# Nanobody mutations against a DUF2283 domain-containing protein

Target, a DUF2283 domain-containing protein from Gemmatimonadota: MPKDRAIFQDEQERSWLVEIQYGHPSPTELGIYAARFQCPEDPAEPVRVGFIQIDAIEQDDEEALRDALAESDPASAIG

Starting nanobody, numbered sequentially along the chain: EVQLLESGGGEVQPGGSLRLSCAASGFTSSIIFESWYRQAPGKQREWVSVIGSSGNAFYAESVKGRFTISRDNAKNTLYLQMSSLRAEDTAVYYCAKYTLRGTRSGRQYWGQGTLVTVKP

Here is the predicted structure of the unmutated complex.
């Protein structure tokens, strides 16, 4: 199975876990998957949701992971 | 500026039908897929339906056979046709559209929501 989670640091050196959310439809033939982001070091930081290209996880591409985090939304937010 | 505006919500009897609309403006990037979500009081937001740019549609198990997602590209409008409505379908319904931004990432844009109430 391809790697479906990664740990990376944001620009404030906080650790984040990103995980693919299977079952949410997305254009997977383009390598785009629904994902959740969690920051265990900051319990006040909400779980975030968004989409990510799987190659960013497979290659531990920290810039791509940070970009996806920046574009994510809090799971509790309705925009 | 991107704007998504839902409409078509309201009160309906069980077994009734409603059609939700989502008018979009301000997008400068291609929309990759479009979605409906809902959030009932005290519950987490859940996806309801997704339609891709090729027209392939997907549905949550709880709504299969009752809801139909569609798009009118000439009007830049996304629809959700809801039928056989049940009390558990009561929720605020949101449209969302996903575009690519930057390298290997994209952004989900959300509307304001429209309330659907199915009377007990």
């Amino acid at each position: 199975m391809p790697k479906d989670r990664a740990i990376f640091q944001d620009e404030q050196e906080r650790s984040w876990l990103v995980e693919i959310q299977y079952g949410h439809p997305s254009p997977t033939e383009l390598g785009i998957y629904a994902a959740r982001f969690q920051c265990p070091e900051d319990p006040a930081e909400p779980v975030r949701v968004g989409f990510i290209q799987i190659d960013a996880i497979e290659q531990d591409d920290e810039e791509a992971l940070r970009d996806a985090l920046a574009e994510s939304d809090p799971a509790s937010a309705i925009g | 500026e991107v704007q998504l505006l839902e409409s078509g919500g309201g009160e309906v009897q069980p077994g009734g039908s409603l059609r939700l609309s989502c008018a979009a403006s301000g997008f400068t990037s291609s929309i990759i897929f479009e979605s409906w979500y809902r959030q009932a009081p005290g519950k987490q937001r859940e996806w309801v339906s997704v339609i891709g740019s090729s027209g392939n549609a997907f549905y949550a198990e709880s709504v299969k056979g009752r809801f139909t997602i569609s798009r009118d590209n000439a009007k830049n409008t996304l629809y959700l046709q809801m039928s056989s409505l049940r009390a558990e379908d009561t929720a605020v319904y949101y449209c969302a559209k996903y575009t690519l931004r930057g390298t290997r990432s994209g952004r989900q844009y959300w509307g304001q929501g429209t309330l659907v109430t199915v009377k007990p």

All structures and binding effects described here were inferred by computation, not measured.

## Design 1: Tyr98Ile, Leu100Tyr, Ser105Arg

Three CDR3 residues were mutated in the starting binder, which could not be placed reliably on the target. Carrying these mutations, the nanobody was predicted to be a weaker binder, and the start remained the parent sequence. The variant had no reliable placement either, so contacts could not explain the result.

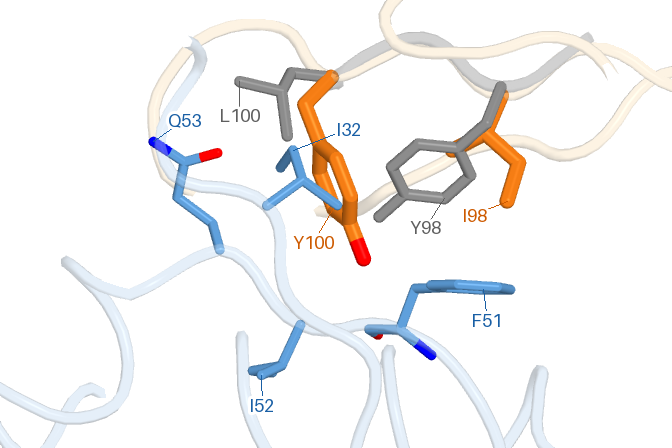
Leu100Tyr and Tyr98Ile, with the old binder laid onto the new pose, showing old side chains in gray, new ones in orange and target Ile32, Phe51, Ile52 and Gln53 in blue. These views use one predicted model apiece and draw its polar contacts as dashes; the text follows the consensus of the predictions, so the two can differ.

## Design 2: Phe33Met

Phe33 in CDR1, whose contacts were undefined, became methionine. The modelled interaction with the target benefited, and this variant became the parent sequence. The binder now had a defined pose, with Met33 against target Pro27 and Phe51. A flexible hydrophobic chain may have fitted between this loop and strand more easily than a rigid ring.

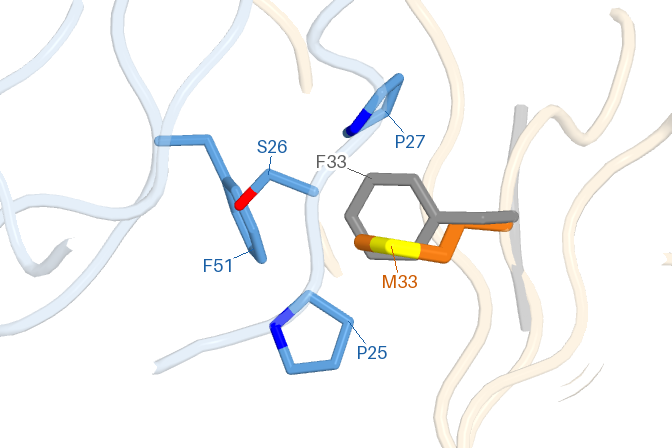
Phe33Met beside target Pro25, Ser26, Pro27 and Phe51.

## Design 3: Val50Tyr

Val50 in CDR2 had rested on target Pro25. Val50Tyr pushed predicted binding downward and was dropped. Tyr50 touched target Pro25 and Ser26, and binder Arg104 gained packing against target Asp61. The added contacts did not explain the decline, though the ring may have been too bulky beside this loop.

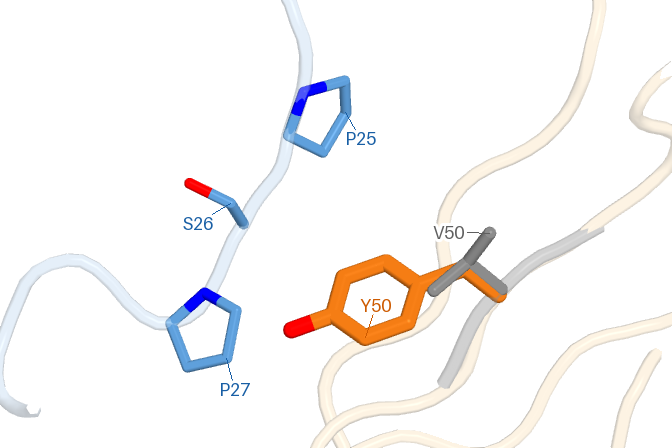
Val50Tyr near target Pro25, Ser26 and Pro27, with the old binder laid onto the new pose.

## Design 4: Gln108Phe

Gln108 in CDR3 had only grazed target Phe51 and Asp73. Gln108Phe strongly disfavored computed binding and was discarded. No dependable pose remained to show why. One possibility was that a rigid nonpolar ring sat poorly next to the target's aspartate.

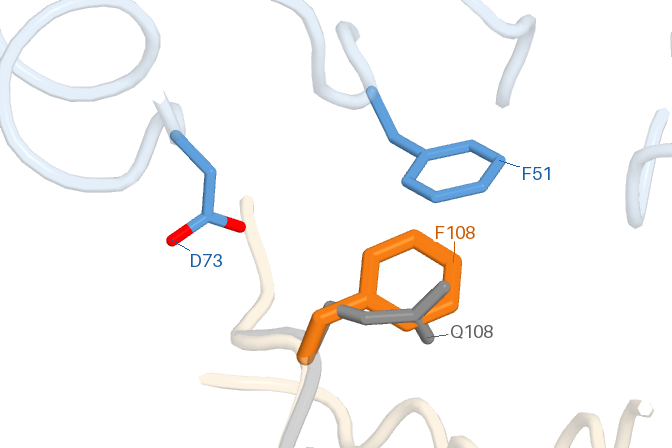
Gln108Phe laid onto the earlier pose, near target Phe51 and Asp73.

## Design 5: Ile32Leu, Arg101Leu, Arg104Gly

Binder Ile32 in CDR1 had contacted target Pro27. In CDR3, Arg101 had formed a salt bridge with target Glu71, while Arg104 had paired with target Asp61 and touched Ala64. With all three mutations, the nanobody was expected to bind far more weakly than the parent sequence, which was retained. The variant could not be placed with confidence. Removing two positive charges facing acidic residues was a plausible cause, although no mutation was isolated.

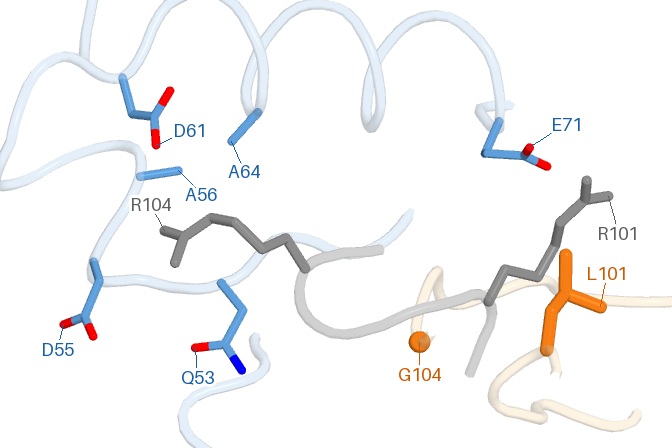
Arg104Gly and Arg101Leu laid onto the earlier pose, near target Asp61, Ala64 and Glu71.

## Design 6: Gly52Thr, Arg104Lys, Ser105Val

Gly52 in CDR2 and Ser105 in CDR3 had made no lasting contacts, while Arg104 had engaged target Asp61 and Ala64. The predicted interaction benefited, and all three mutations were carried forward.

Lys104 preserved the salt bridge and packing, Thr52 brushed target Ser26 and Pro27, and Val105 lay against the target helix at Asp67. Binder Ile32 also reached target Leu30, and binder Arg107 formed a salt bridge with target Glu71. Broader packing and added charge pairing probably helped, but the credit could not be divided.

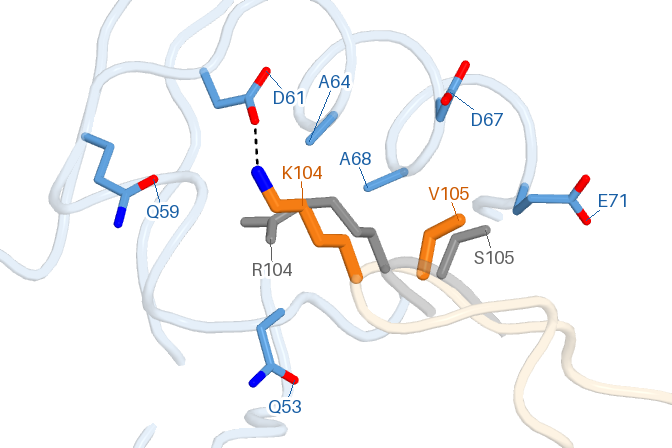
Arg104Lys and Ser105Val with target Asp61, Ala64, Asp67, Ala68 and Glu71.

## Design 7: Gln108Arg

Gln108, still in faint contact with target Phe51 and Asp73, became arginine. This pushed modelled binding sharply downward, and the parent sequence stood.

Arg108 formed a salt bridge with target Asp73, and other contacts appeared, including a hydrogen bond from binder Ser54 to target Glu29. However, framework Arg45 lost its hydrogen bond to the backbone of target Pro74, and both it and binder Tyr94 left target Ile78. The new charge pair may have come at the expense of more valuable framework contacts.

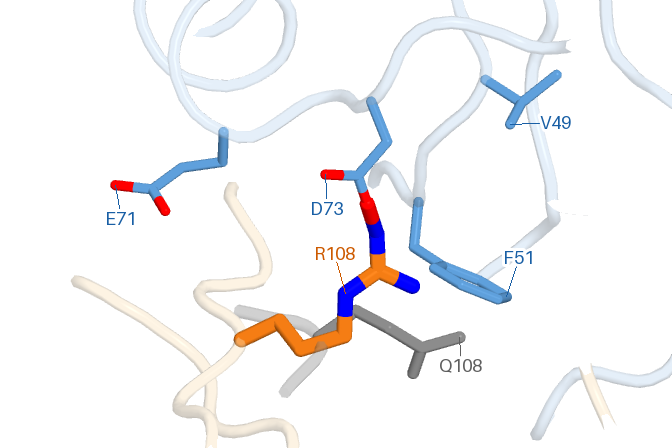
Gln108Arg among target Val49, Phe51, Glu71 and Asp73.

## Design 8: Phe58Val, Tyr98Phe, Thr103Gln

Phe58 in CDR2 had lain against target Pro25. In CDR3, Tyr98 had contacted target Ile32 and Phe51, and Thr103 had skimmed target Gln53. Together, the mutations had a roughly neutral influence on predicted binding and were not adopted.

Each new residue kept its predecessor's contacts. Binder Ser53 gained a hydrogen bond to target Glu29, while binder Ile32 lost target Leu30. Neither the ring at 58 nor the hydroxyl at 98 seemed essential, though opposing effects could have cancelled.

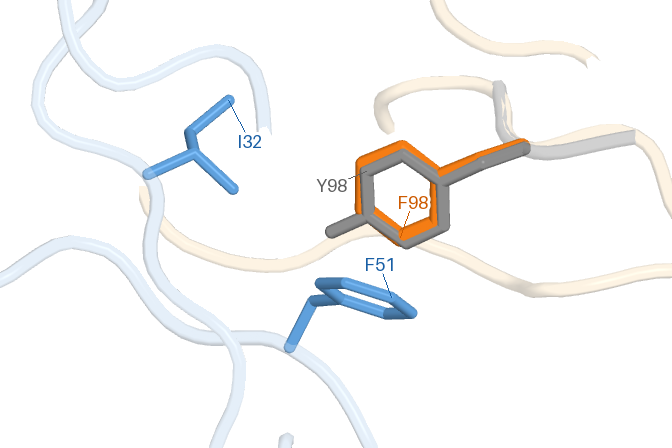
Tyr98Phe beside target Ile32 and Phe51.

## Design 9: Arg101Glu, Arg107Tyr, Gln108Val

In CDR3, Arg101 and Arg107 had both formed salt bridges with target Glu71, and Gln108 had lightly touched target Phe51 and Asp73. Carrying these mutations, the nanobody was computed to be a much weaker binder, so they were dropped. No reliable pose emerged. Both positive partners of Glu71 were gone and one had turned negative, which suggested repulsion as a contributor.

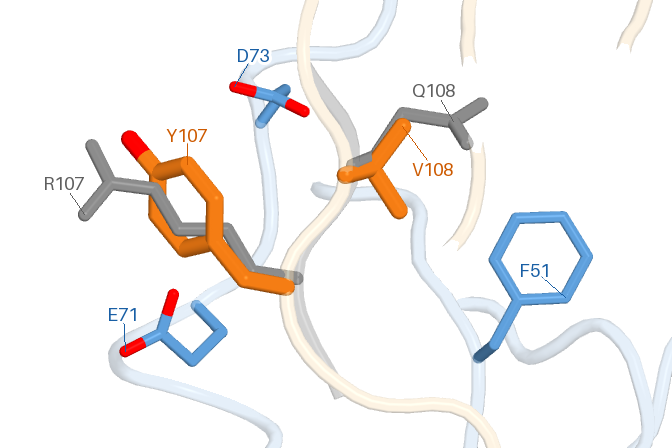
Gln108Val and Arg107Tyr laid onto the earlier pose, near target Phe51, Glu71 and Asp73.

## Design 10: Lys104His

Lys104 in CDR3 had paired with target Asp61 and rested on Ala64. The modelled interaction with the Lys104His variant was essentially unaffected, and lysine stayed. His104 lost the salt bridge but packed against target Gln53 and Ala64. Either the bridge contributed little, or the new packing made up for it.

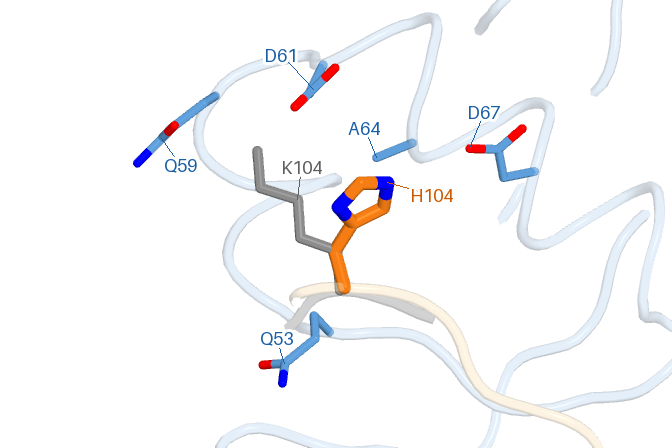
Lys104His with target Gln53, Gln59, Asp61, Ala64 and Asp67.

## Design 11: Thr52Met, Leu100Trp, Val105Met, Arg107Asn

Thr52 in CDR2 had grazed target Ser26 and Pro27. CDR3 residues Leu100, Val105 and Arg107 had met target Ile32, Asp67 and Glu71, respectively. The mutations pushed predicted binding far downward and were discarded. The variant lacked a trustworthy pose, leaving crowding by three larger side chains and loss of the Arg107 salt bridge as unconfirmed explanations.

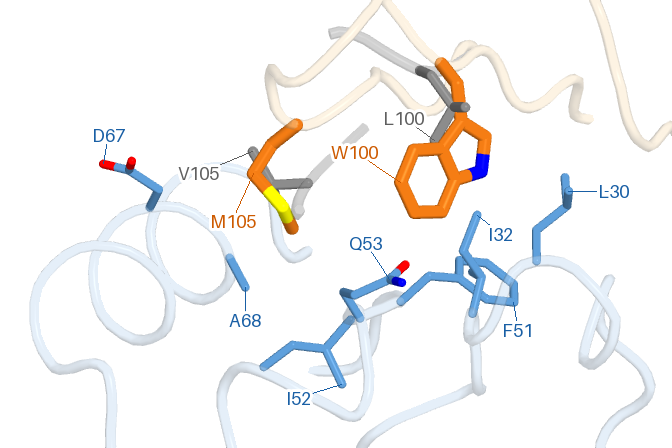
Leu100Trp and Val105Met laid onto the earlier pose, near target Leu30, Ile32, Phe51, Asp67 and Ala68.

## Design 12: Tyr98His

Tyr98 in CDR3 had packed against the target strand residues Ile32 and Phe51. Tyr98His disfavored computed binding and was not kept.

His98 retained only the Phe51 contact. Binder Thr103 gained a backbone hydrogen bond to target Gln53, binder Lys104 a salt bridge with target Asp67, and binder Val105 a contact with target Ile32. The cost of placing polar histidine on a hydrophobic patch may have outweighed these gains.

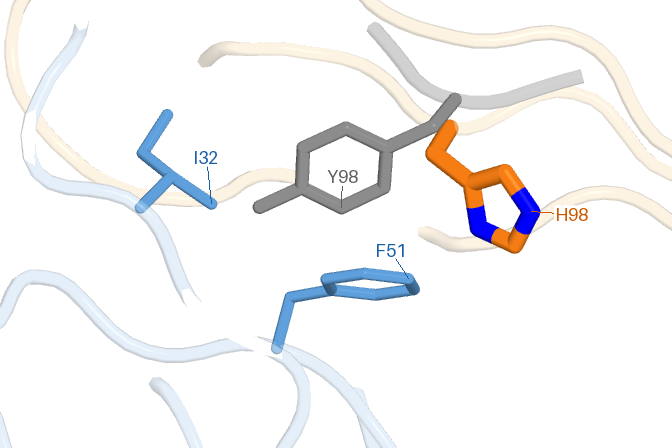
Tyr98His beside target Ile32 and Phe51.

## Design 13: Tyr98Val

The same Tyr98, lying on target Ile32 and Phe51, became valine. With Tyr98Val, the nanobody was predicted to be a stronger binder and became the parent sequence.

Val98 touched only target Phe51, and binder Thr103 and Lys104 gained the same bonds as with histidine. Binder Thr52 settled onto target Pro27, while binder Leu100 left target Ile32. Since histidine and valine shared several contact changes but had opposite outcomes, valine's compact, nonpolar side chain probably made the difference. Isoleucine in Design 1 was no clean comparison, having come with other mutations.

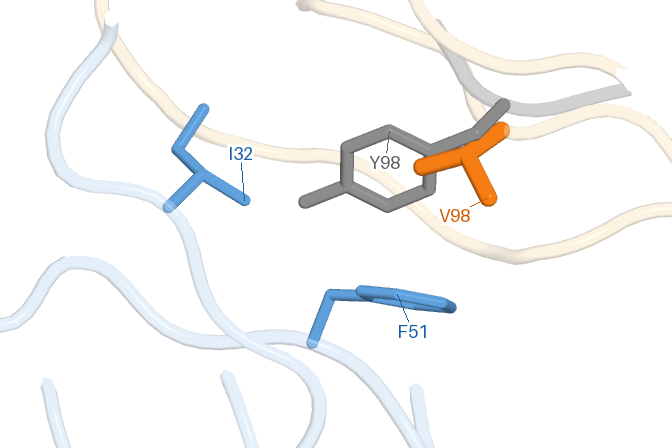
Tyr98Val beside target Ile32 and Phe51.

## Design 14: Thr52Tyr, Gly102Thr, Gly106Ala, Gln108Arg

Thr52 in CDR2 had rested on target Pro27. In CDR3, Gly102 had lacked a steady partner, Gly106 had brushed target Glu71, and Gln108 had grazed target Phe51 and Asp73. The predicted interaction benefited, and all four mutations entered the parent sequence.

The pose shifted. Tyr52 packed against target Ser26 and hydrogen-bonded to its backbone. Ala106 and Arg108 both lay on target Phe51, Ala106 adding a backbone-to-backbone hydrogen bond, while Thr102 stayed unengaged. Binder Met33 gained target Pro25 and Ser26, and binder Leu100 gained target Leu30. Binder Tyr37 and Trp47 lost target His24, and binder Phe58 lost target Pro25.

Backbone pairing with the target strand may have driven the gain, though no mutation was isolated. Gln108Arg, damaging alone in Design 7, had a different partner here, suggesting that its effect depended on context.

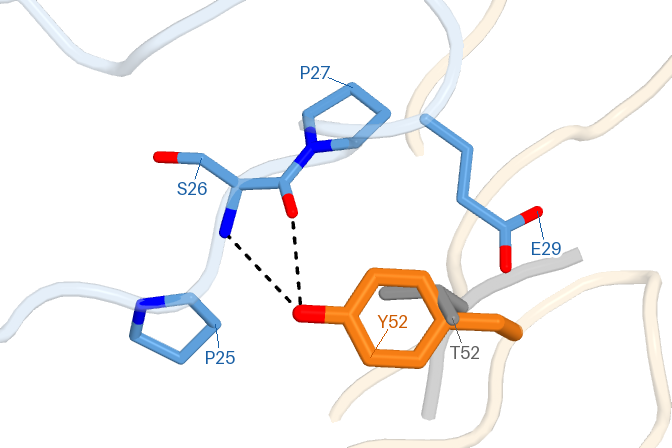
Thr52Tyr with target Pro25, Ser26, Pro27 and Glu29.

## Design 15: Tyr52His, Ala106Val, Arg107Tyr, Arg108Leu

Tyr52 in CDR2 had bonded to target Ser26. In CDR3, Ala106 and Arg108 had contacted target Phe51, and Arg107 had paired with target Glu71. These mutations pushed computed binding steeply downward and were dropped.

His52 bonded to the backbone of target Pro25 and touched Pro27. Val106 contacted target Phe51 and Ile52 without the backbone bond, Tyr107 touched target Glu71 without a salt bridge, and Leu108 stayed on Phe51. Packing elsewhere was rearranged, with binder Leu100 losing target Leu30. The two lost polar interactions may both have mattered.

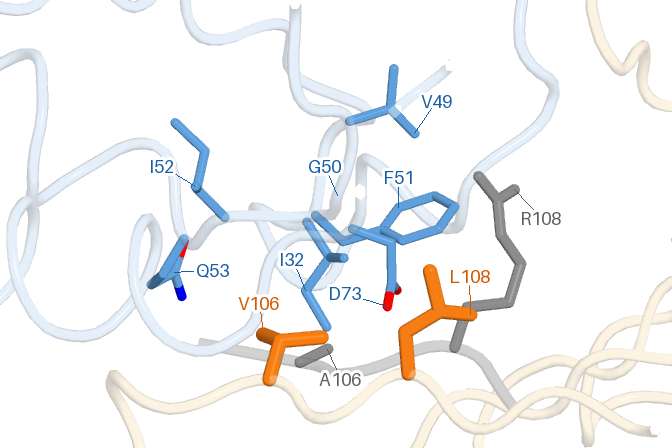
Ala106Val and Arg108Leu near target Val49, Phe51, Ile52, Gln53 and Asp73.

## Design 16: Ala106Trp

Ala106 in CDR3 had held target Phe51 through packing and a backbone hydrogen bond. Ala106Trp heavily disfavored modelled binding, so alanine stayed.

Trp106 kept the bond and spread across target Ile32, Ile52 and Gln53, while binder Lys104 gained target Ala56 and Gln59. However, binder Met33 lost target Pro27, and binder Leu100 lost target Leu30. The large indole probably displaced neighboring hydrophobic contacts worth more than those it added.

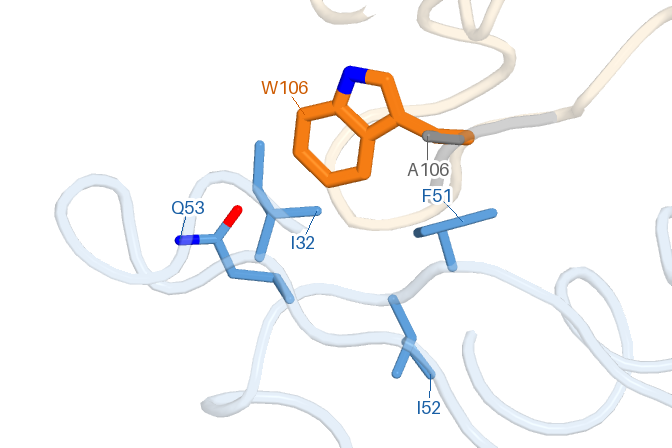
Ala106Trp among target Ile32, Phe51, Ile52 and Gln53.

## Design 17: Tyr52Glu, Lys104Thr, Arg107Lys, Arg108Tyr

Tyr52 in CDR2 had engaged target Ser26. In CDR3, Lys104 had paired backbones with target Gln53, bridged to Asp61 and touched Ala64, while Arg107 and Arg108 had met target Glu71 and Phe51, respectively. Carrying these mutations, the nanobody was expected to bind far more weakly, and the parent sequence stood. No dependable pose remained. The drop in positive charge against an acidic target was a possible cause.

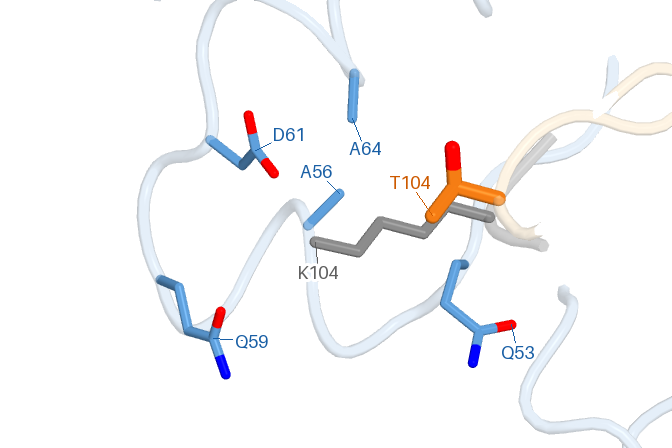
Lys104Thr near target Gln53, Ala56, Gln59, Asp61 and Ala64.

## What the target wanted from a binder

The best sequence overall came from Design 14: EVQLLESGGGEVQPGGSLRLSCAASGFTSSIIMESWYRQAPGKQREWVSVIYSSGNAFYAESVKGRFTISRDNAKNTLYLQMSSLRAEDTAVYYCAKVTLRTTKVARRYWGQGTLVTVKP

It carried Phe33Met, Gly52Tyr, Tyr98Val, Gly102Thr, Arg104Lys, Ser105Val, Gly106Ala and Gln108Arg. It was predicted to bind far better than the start, with a confidently modelled interface.

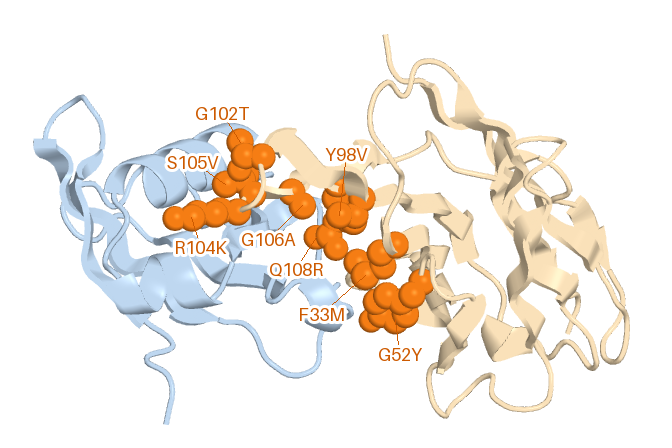
The final complex, with the target pale blue, the binder pale orange and side chains differing from the start as orange spheres.

The predictions favored hydrophobic coverage of target Pro25, Pro27, Leu30 and Phe51. On the binder, flexible methionine at 33 and compact valines at 50 and 98 had the clearest support, with Ile32, Trp47 and Leu100 completing the patch and Tyr52 bonding to the target loop. Framework Gln44 and Trp110 added contacts near the target's C terminus.

They also favored a CDR3 that paired backbones with target Phe51 and Gln53, with a small residue at binder position 106. Along the target's acidic helix, the preferred binder placed Val105 on Asp67, Ala68 and Glu71, and kept Arg101 and Arg107 facing Glu71, although these positions were only mutated in groups. Position 104 accepted lysine or histidine.

The predictions argued against bulky rings at binder positions 50 and 106, histidine at 98, phenylalanine at 108, and combinations that stripped positive charge from CDR3. Arginine at 108 was accommodated only alongside other mutations in the shifted pose. New contacts alone were a poor guide to predicted binding, especially when established packing was lost.